# Mutating a minibinder against ribosomal protein uS17

The target is small ribosomal subunit protein uS17 from Katanobacteria.

Target sequence: MAKQITGTILSKSGEHTVTVGVDVMKIHPRYKKRYTRVTKYHVHDFSGTSQVGDVVTIIETRPISKTKKWIIVEKT

Starting minibinder sequence: PLSLAEQIVEVLRASKSKAMQEEIPEMIRMMREMERRDPERFEREARRIVEKARALARDRKHSADDVANIVAGNVYLMYQQFNQ

Every structure and every effect on binding described here comes from computation, not from measurement.

## Trial 1: K52F and D65K

What happens when the starting binder receives K52F in helix 3 and D65K in helix 4?

The pair is computed to be unfavorable. One mutation replaces a positive charge with an aromatic ring, and the other reverses a negative charge. Neither design docks reliably, so contacts cannot explain the difference. The starting design remains the incumbent, the best so far.

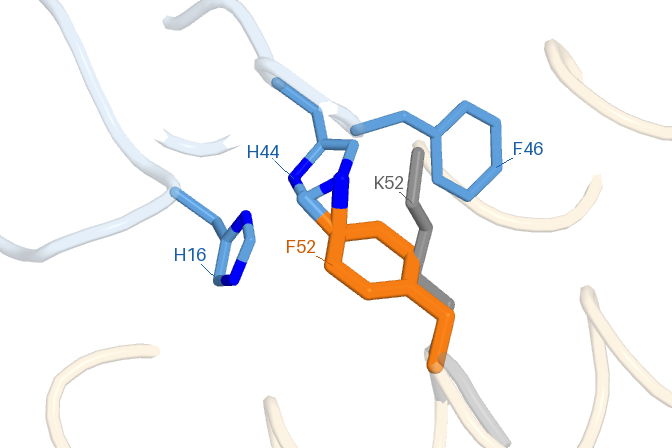
K52F near target H16, H44 and F46, with the old binder laid onto the new pose, the old side chain gray, the new one orange and target residues blue. The close-ups each come from a single predicted structure, whose polar contacts are dashed; only those that persist from model to model count as bonds in the text.

## Trial 2: E23V and K52R

How does the binder fare with E23V in helix 2 and K52R in helix 3?

This combination is computed to be unfavorable and is dropped. Valine removes an acid, while arginine keeps a positive charge, but the binder's placement stays too uncertain to interpret either.

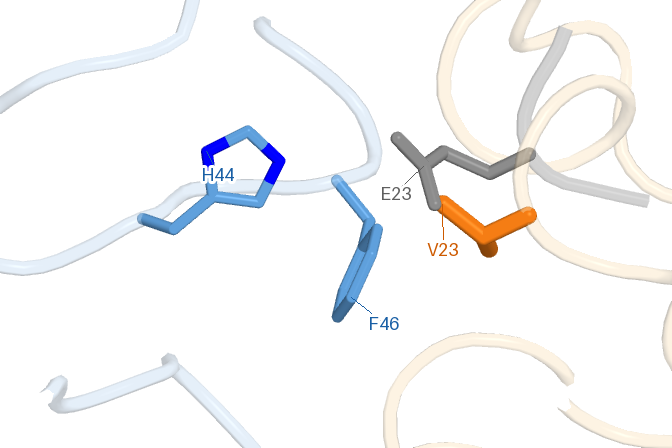
E23V with target H44 and F46.

## Trial 3: D66N and Y79F

What follows from the conservative helix 4 mutations D66N and Y79F?

Together they are computed to be unfavorable. The binder gives up a charge and a hydroxyl group with little change in shape. There is still no dependable model of the complex to show why, and the incumbent stands.

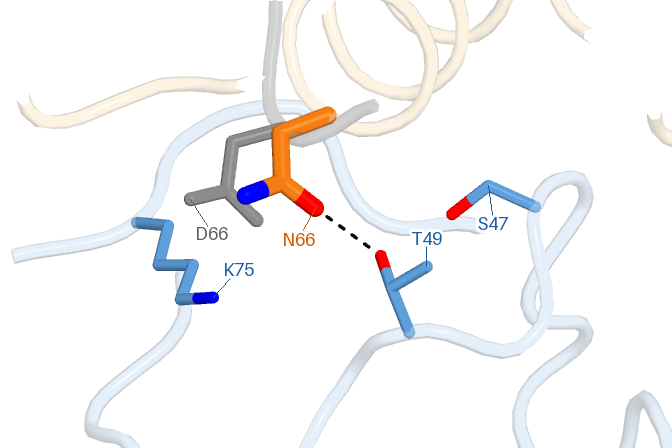
D66N with target S47, T49 and K75.

## Trial 4: G73T and L77I

What is the effect of G73T and L77I, a turn apart in binder helix 4?

The result is computed to be unfavorable, leaving the starting design in place. Both new side chains are beta-branched, which helices generally accommodate less well than leucine, but without a reliable binding mode the cause is unknown.

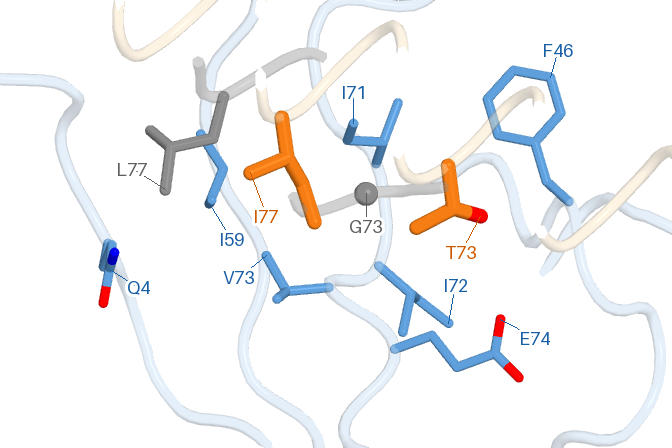
L77I and G73T with target residues including F46, I59, I71 and V73.

## Trial 5: A19M and I70V

How do A19M in binder helix 2 and I70V in helix 4 affect the design?

They are computed to be favorable, and the variant becomes the incumbent. A well-defined complex now appears. Binder M19 rests against target H16 and H44, while binder V70 lies along the strand residues V73, E74 and K75 of the target. Methionine may offer reach that alanine lacks, and valine may fit the strand more easily than isoleucine, but their contributions cannot be separated here.

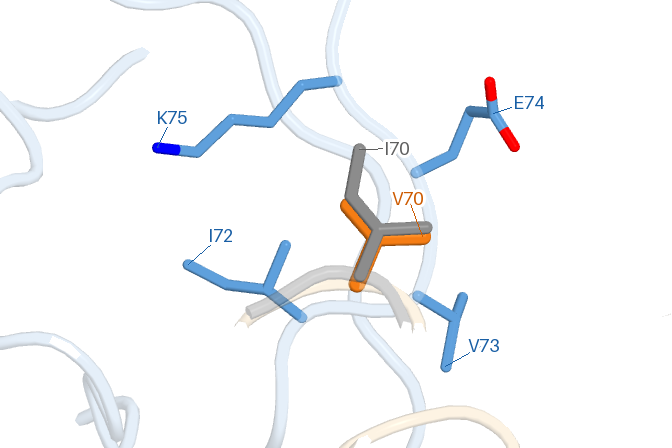
I70V with target I72, V73, E74 and K75.

## Trial 6: N69V

What does N69V, in binder helix 4, do to the new incumbent?

It is computed to be strongly unfavorable and is discarded. Binder N69 hydrogen-bonds to target D45 and S47 and to the backbone of F46. Valine's side chain can neither donate nor accept such bonds, and the binder no longer docks convincingly. The amide probably anchors the helix to this polar loop.

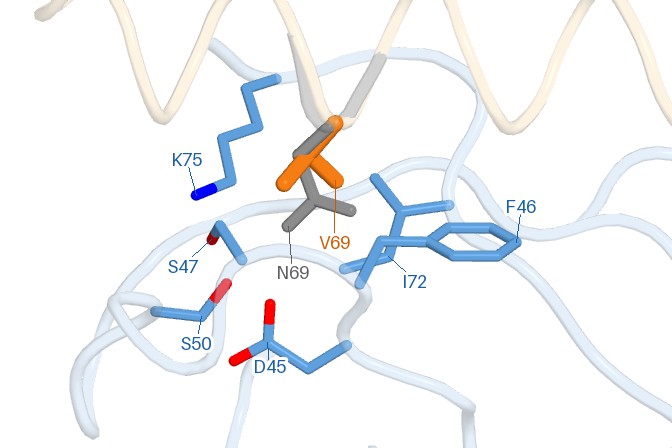
N69V near target D45, F46 and S47, with the variant laid onto the earlier design's pose.

## Trial 7: E26D

How does the design respond to E26D in binder helix 2?

The mutation is computed to be roughly neutral, so the incumbent keeps E26. The glutamate only grazes target I64, and the shorter aspartate makes no lasting contact. With the charge preserved, there seems to be little to lose at this edge of the interface.

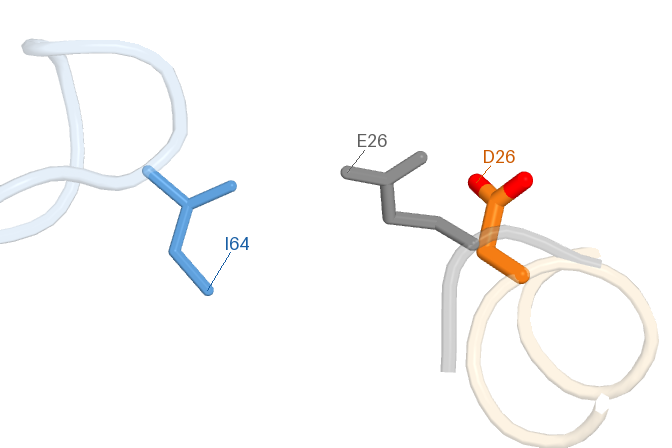
E26D with target I64.

## Trial 8: K61S and D65S

What comes of K61S, in the loop before binder helix 4, together with D65S in that helix?

The two serines are computed to be highly unfavorable and are not kept. Binder K61 hydrogen-bonds to the backbone of target T76, and binder D65 sits against target S47 and T49. After the mutations, the binding mode becomes uncertain. Serine may be too short for these roles, though either change could be responsible.

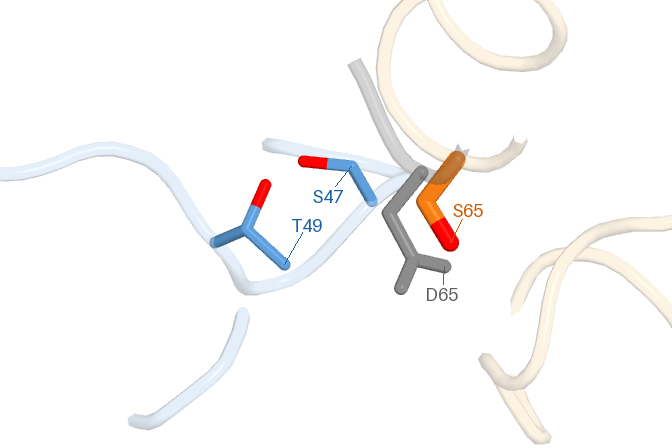
D65S with target S47 and T49.

## Trial 9: Q80L

What is the outcome of Q80L, near the end of binder helix 4?

Leucine is computed to be strongly favorable, and the variant takes over as incumbent. Binder Q80 hydrogen-bonds to the backbone of target E60 and R62 and touches T61, whereas L80 leans on target I64. Elsewhere, binder E23 gains a salt bridge to target K68, and binder Y76 comes against that same lysine.

Hydrogen bonds near a surface compete with water and may bring little net gain. Covering the nonpolar I64, along with the accompanying adjustment of the interface, appears to be worth more.

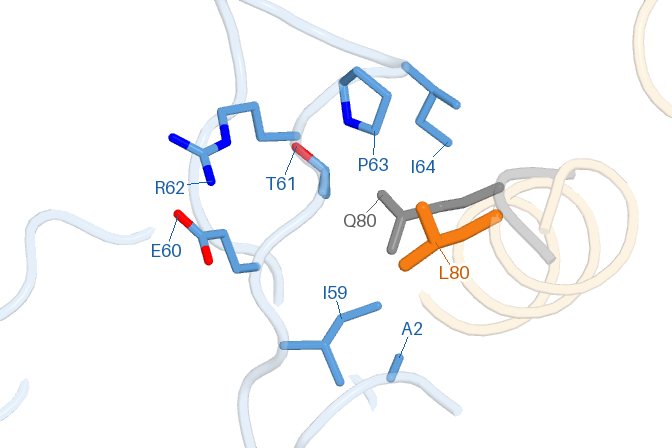
Q80L with target residues including E60, T61, R62 and I64.

## Trial 10: E23H and M27I

Where do E23H and M27I, both in binder helix 2, leave the design?

The pair is computed to be very unfavorable, and the incumbent is retained. Binder H23 still touches target F46, as the glutamate does, but the salt bridge to target K68 is gone. Neither methionine nor isoleucine at binder position 27 contacts the target consistently, so any effect there is probably indirect.

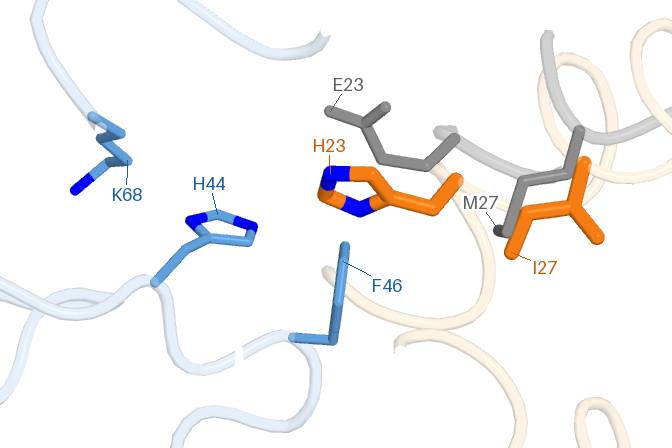
E23H and M27I with target H44, F46 and K68.

## Trial 11: L56K

How does L56K in binder helix 3 turn out?

This mutation is computed to be unfavorable, so leucine stays. Binder L56 only brushes target E74 and K75, while the lysine forms a salt bridge to E74 and a hydrogen bond to the backbone of K75. These added contacts do not explain the result. Leucine may support the binder's own fold, or the new charge may cost more to desolvate than it repays.

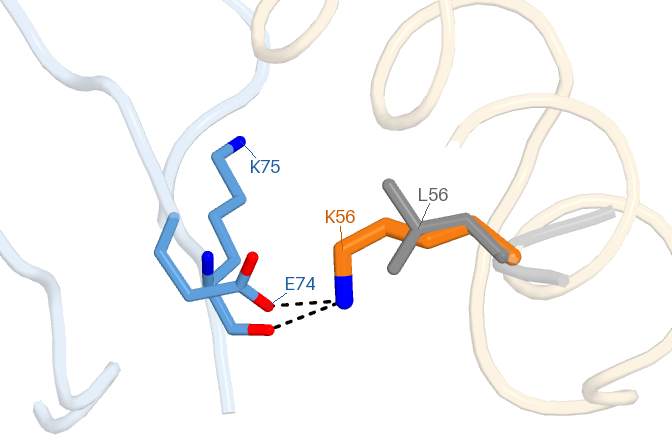
L56K with target E74 and K75.

## Trial 12: M19A and K52R

What happens when M19A restores the original alanine in binder helix 2 and K52R is made in helix 3?

The combination is computed to be markedly unfavorable and is set aside. Binder M19 touches target H16 and H44, but alanine reaches only H16. Binder R52 preserves the lysine's salt bridge to target E74 and adds a hydrogen bond to the backbone of target V73. Losing H44 is a plausible cause, although a penalty from arginine cannot be excluded.

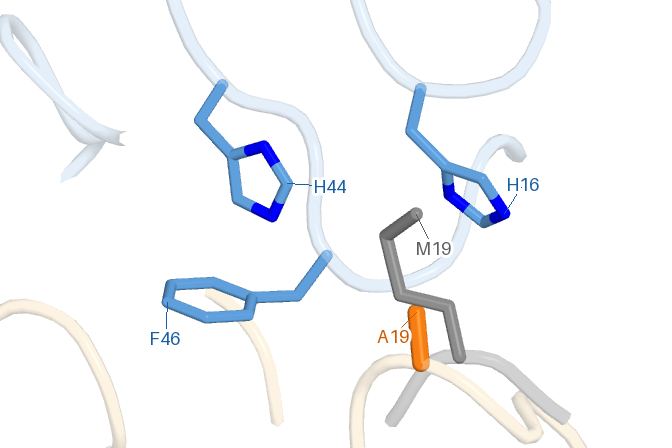
M19A with target H16, H44 and F46.

## Trial 13: L56I and D66Y

What results from L56I in binder helix 3 combined with D66Y in helix 4?

The changes are computed to be strongly unfavorable, and neither is carried forward. In the incumbent, L56 skims target E74 and K75, and D66 lies against K75 in a salt bridge. The variant has no reliable docking position. Replacing the acid with a bulky, neutral ring could disrupt that pairing, but the branched isoleucine might also disturb helix packing.

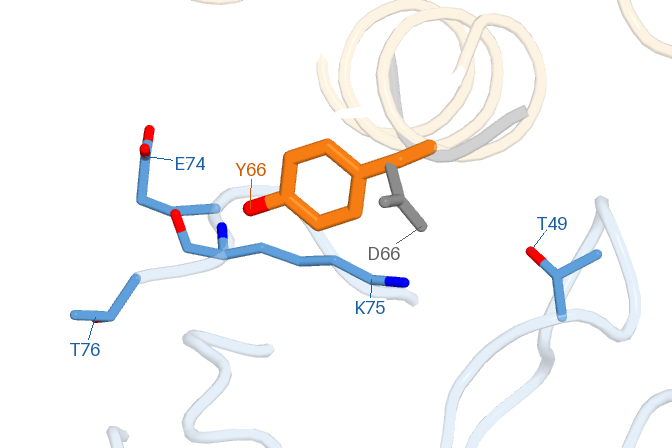
D66Y near target T49, E74, K75 and T76, with the variant laid onto the earlier design's pose.

## Trial 14: E23H

What does E23H do to the binder on its own?

Alone, it is computed to be unfavorable, and the incumbent keeps E23. The histidine touches target F46 and K68 and hydrogen-bonds to K68, but the salt bridge is lost. Binder Y76 shifts from target K68 to I64, and binder V70 loses touch with target K75.

A largely neutral histidine seems a poorer partner for lysine than a carboxylate. The larger penalty in trial 10, against the same incumbent, suggests that M27I adds a cost of its own in that pair.

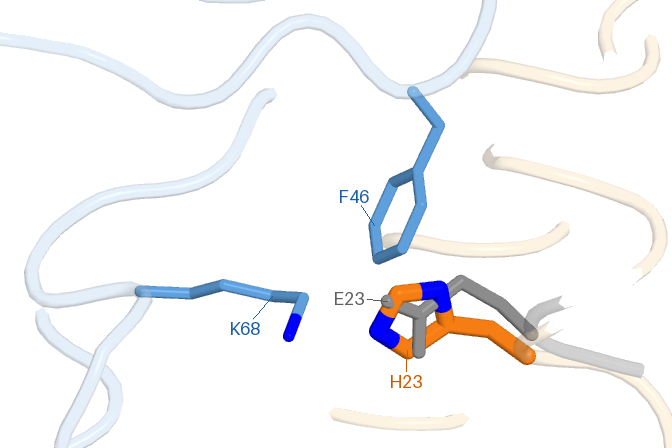
E23H with target F46 and K68.

## Trial 15: M19E and A72V

How does the binder respond to M19E in helix 2 and A72V in helix 4?

This pair is computed to be favorable and gives a new incumbent. Binder E19 keeps the contacts with target H16 and H44, adds a hydrogen bond to H44 and reaches F46. Binder V72 touches target F46 as alanine does, with more nonpolar surface to offer. Either mutation could supply the gain.

Nearby, binder M20 meets target S47, and binder N69 adds a hydrogen bond to the S47 backbone. Binder Y76 trades target K68 for T61, while binder L77 loses contact with target V73.

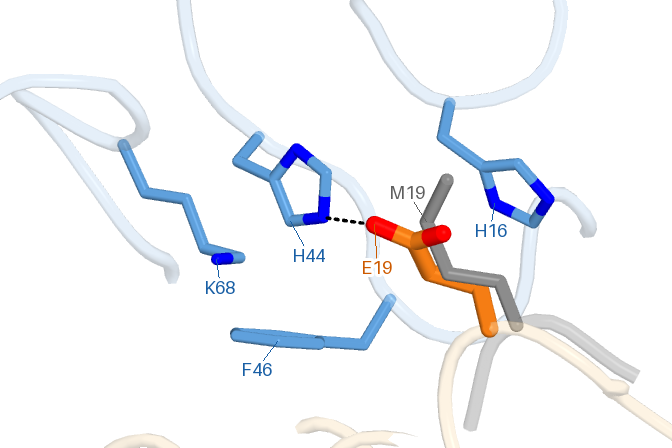
M19E with target H16, H44, F46 and K68.

## Trial 16: E19L

What is the effect of E19L in binder helix 2?

Leucine here is computed to be highly unfavorable, so glutamate is retained. Binder L19 still lies against target H16 and H44 but loses the hydrogen bond to H44 and the contact with F46. A new contact between binder L80 and target A2 does not compensate. The site appears to reward a flexible side chain with a polar tip more than nonpolar bulk alone.

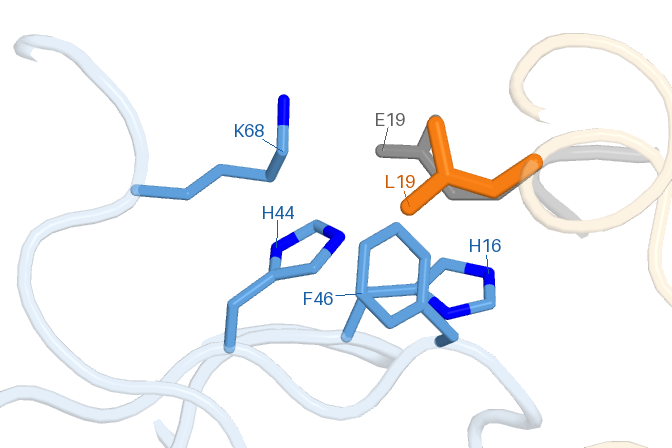
E19L with target H16, H44, F46 and K68.

## Trial 17: E19F and E23F

What follows when E19F and E23F are made together in binder helix 2?

The two phenylalanines are computed to be strongly unfavorable, and the incumbent stands. They remove the groups that hydrogen-bond to target H44 and pair with target K68, and the complex is no longer well defined. Although both positions border target F46, aromatic rings apparently cannot replace these polar interactions. The individual costs are not resolved.

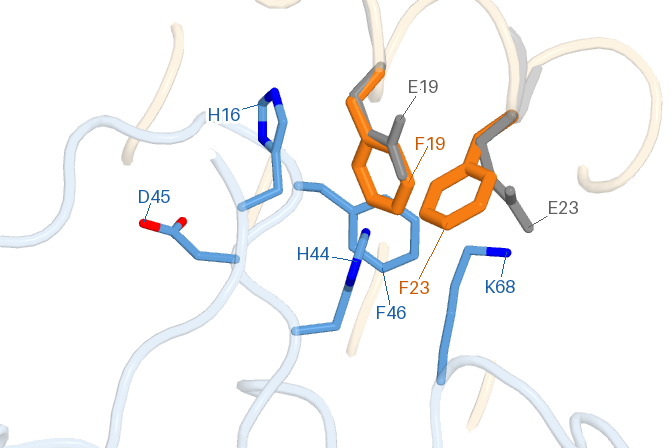
E19F and E23F near target H16, H44, F46 and K68, with the variant laid onto the earlier design's pose.

## What the target wants from a binder

The best design is the one from trial 15, carrying A19E, I70V, A72V and Q80L relative to the start. It is computed to be far more favorable than the starting design, and its interface is predicted with confidence.

Final sequence: PLSLAEQIVEVLRASKSKEMQEEIPEMIRMMREMERRDPERFEREARRIVEKARALARDRKHSADDVANVVVGNVYLMYLQFNQ

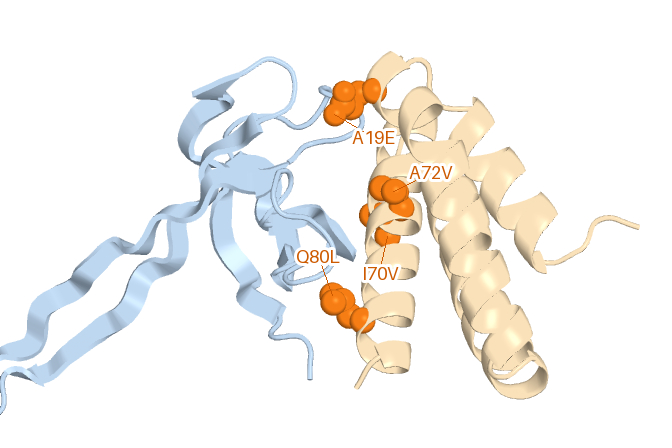
The whole final complex, with the target pale blue, the binder pale orange and the side chains that differ from the start as orange spheres.

The predictions favor nonpolar cover for the target's hydrophobic residues. Binder M20, V72 and Y76 gather around target F46, binder Y76, Y79 and L80 cover target I64, and binder L77 and V70 meet target I59 and V73, respectively. Of these, leucine at position 80 has the clearest support from a single mutation.

Around those contacts, the predictions favor matched polar groups: an amide at binder position 69 for the target's D45–S47 loop, glutamate at 19 for target H44, and glutamate at 23 for target K68. Binder K52, K61, D65 and D66 also contact the target and seem worth keeping, though they are changed only in pairs.

The computed results argue against nonpolar replacements for binder E19 or N69, histidine at 23 and lysine at 56. They also caution against judging a mutation by its added polar contacts, since L56K gains them and is computed to be unfavorable, while Q80L gives up its own and brings a large predicted improvement.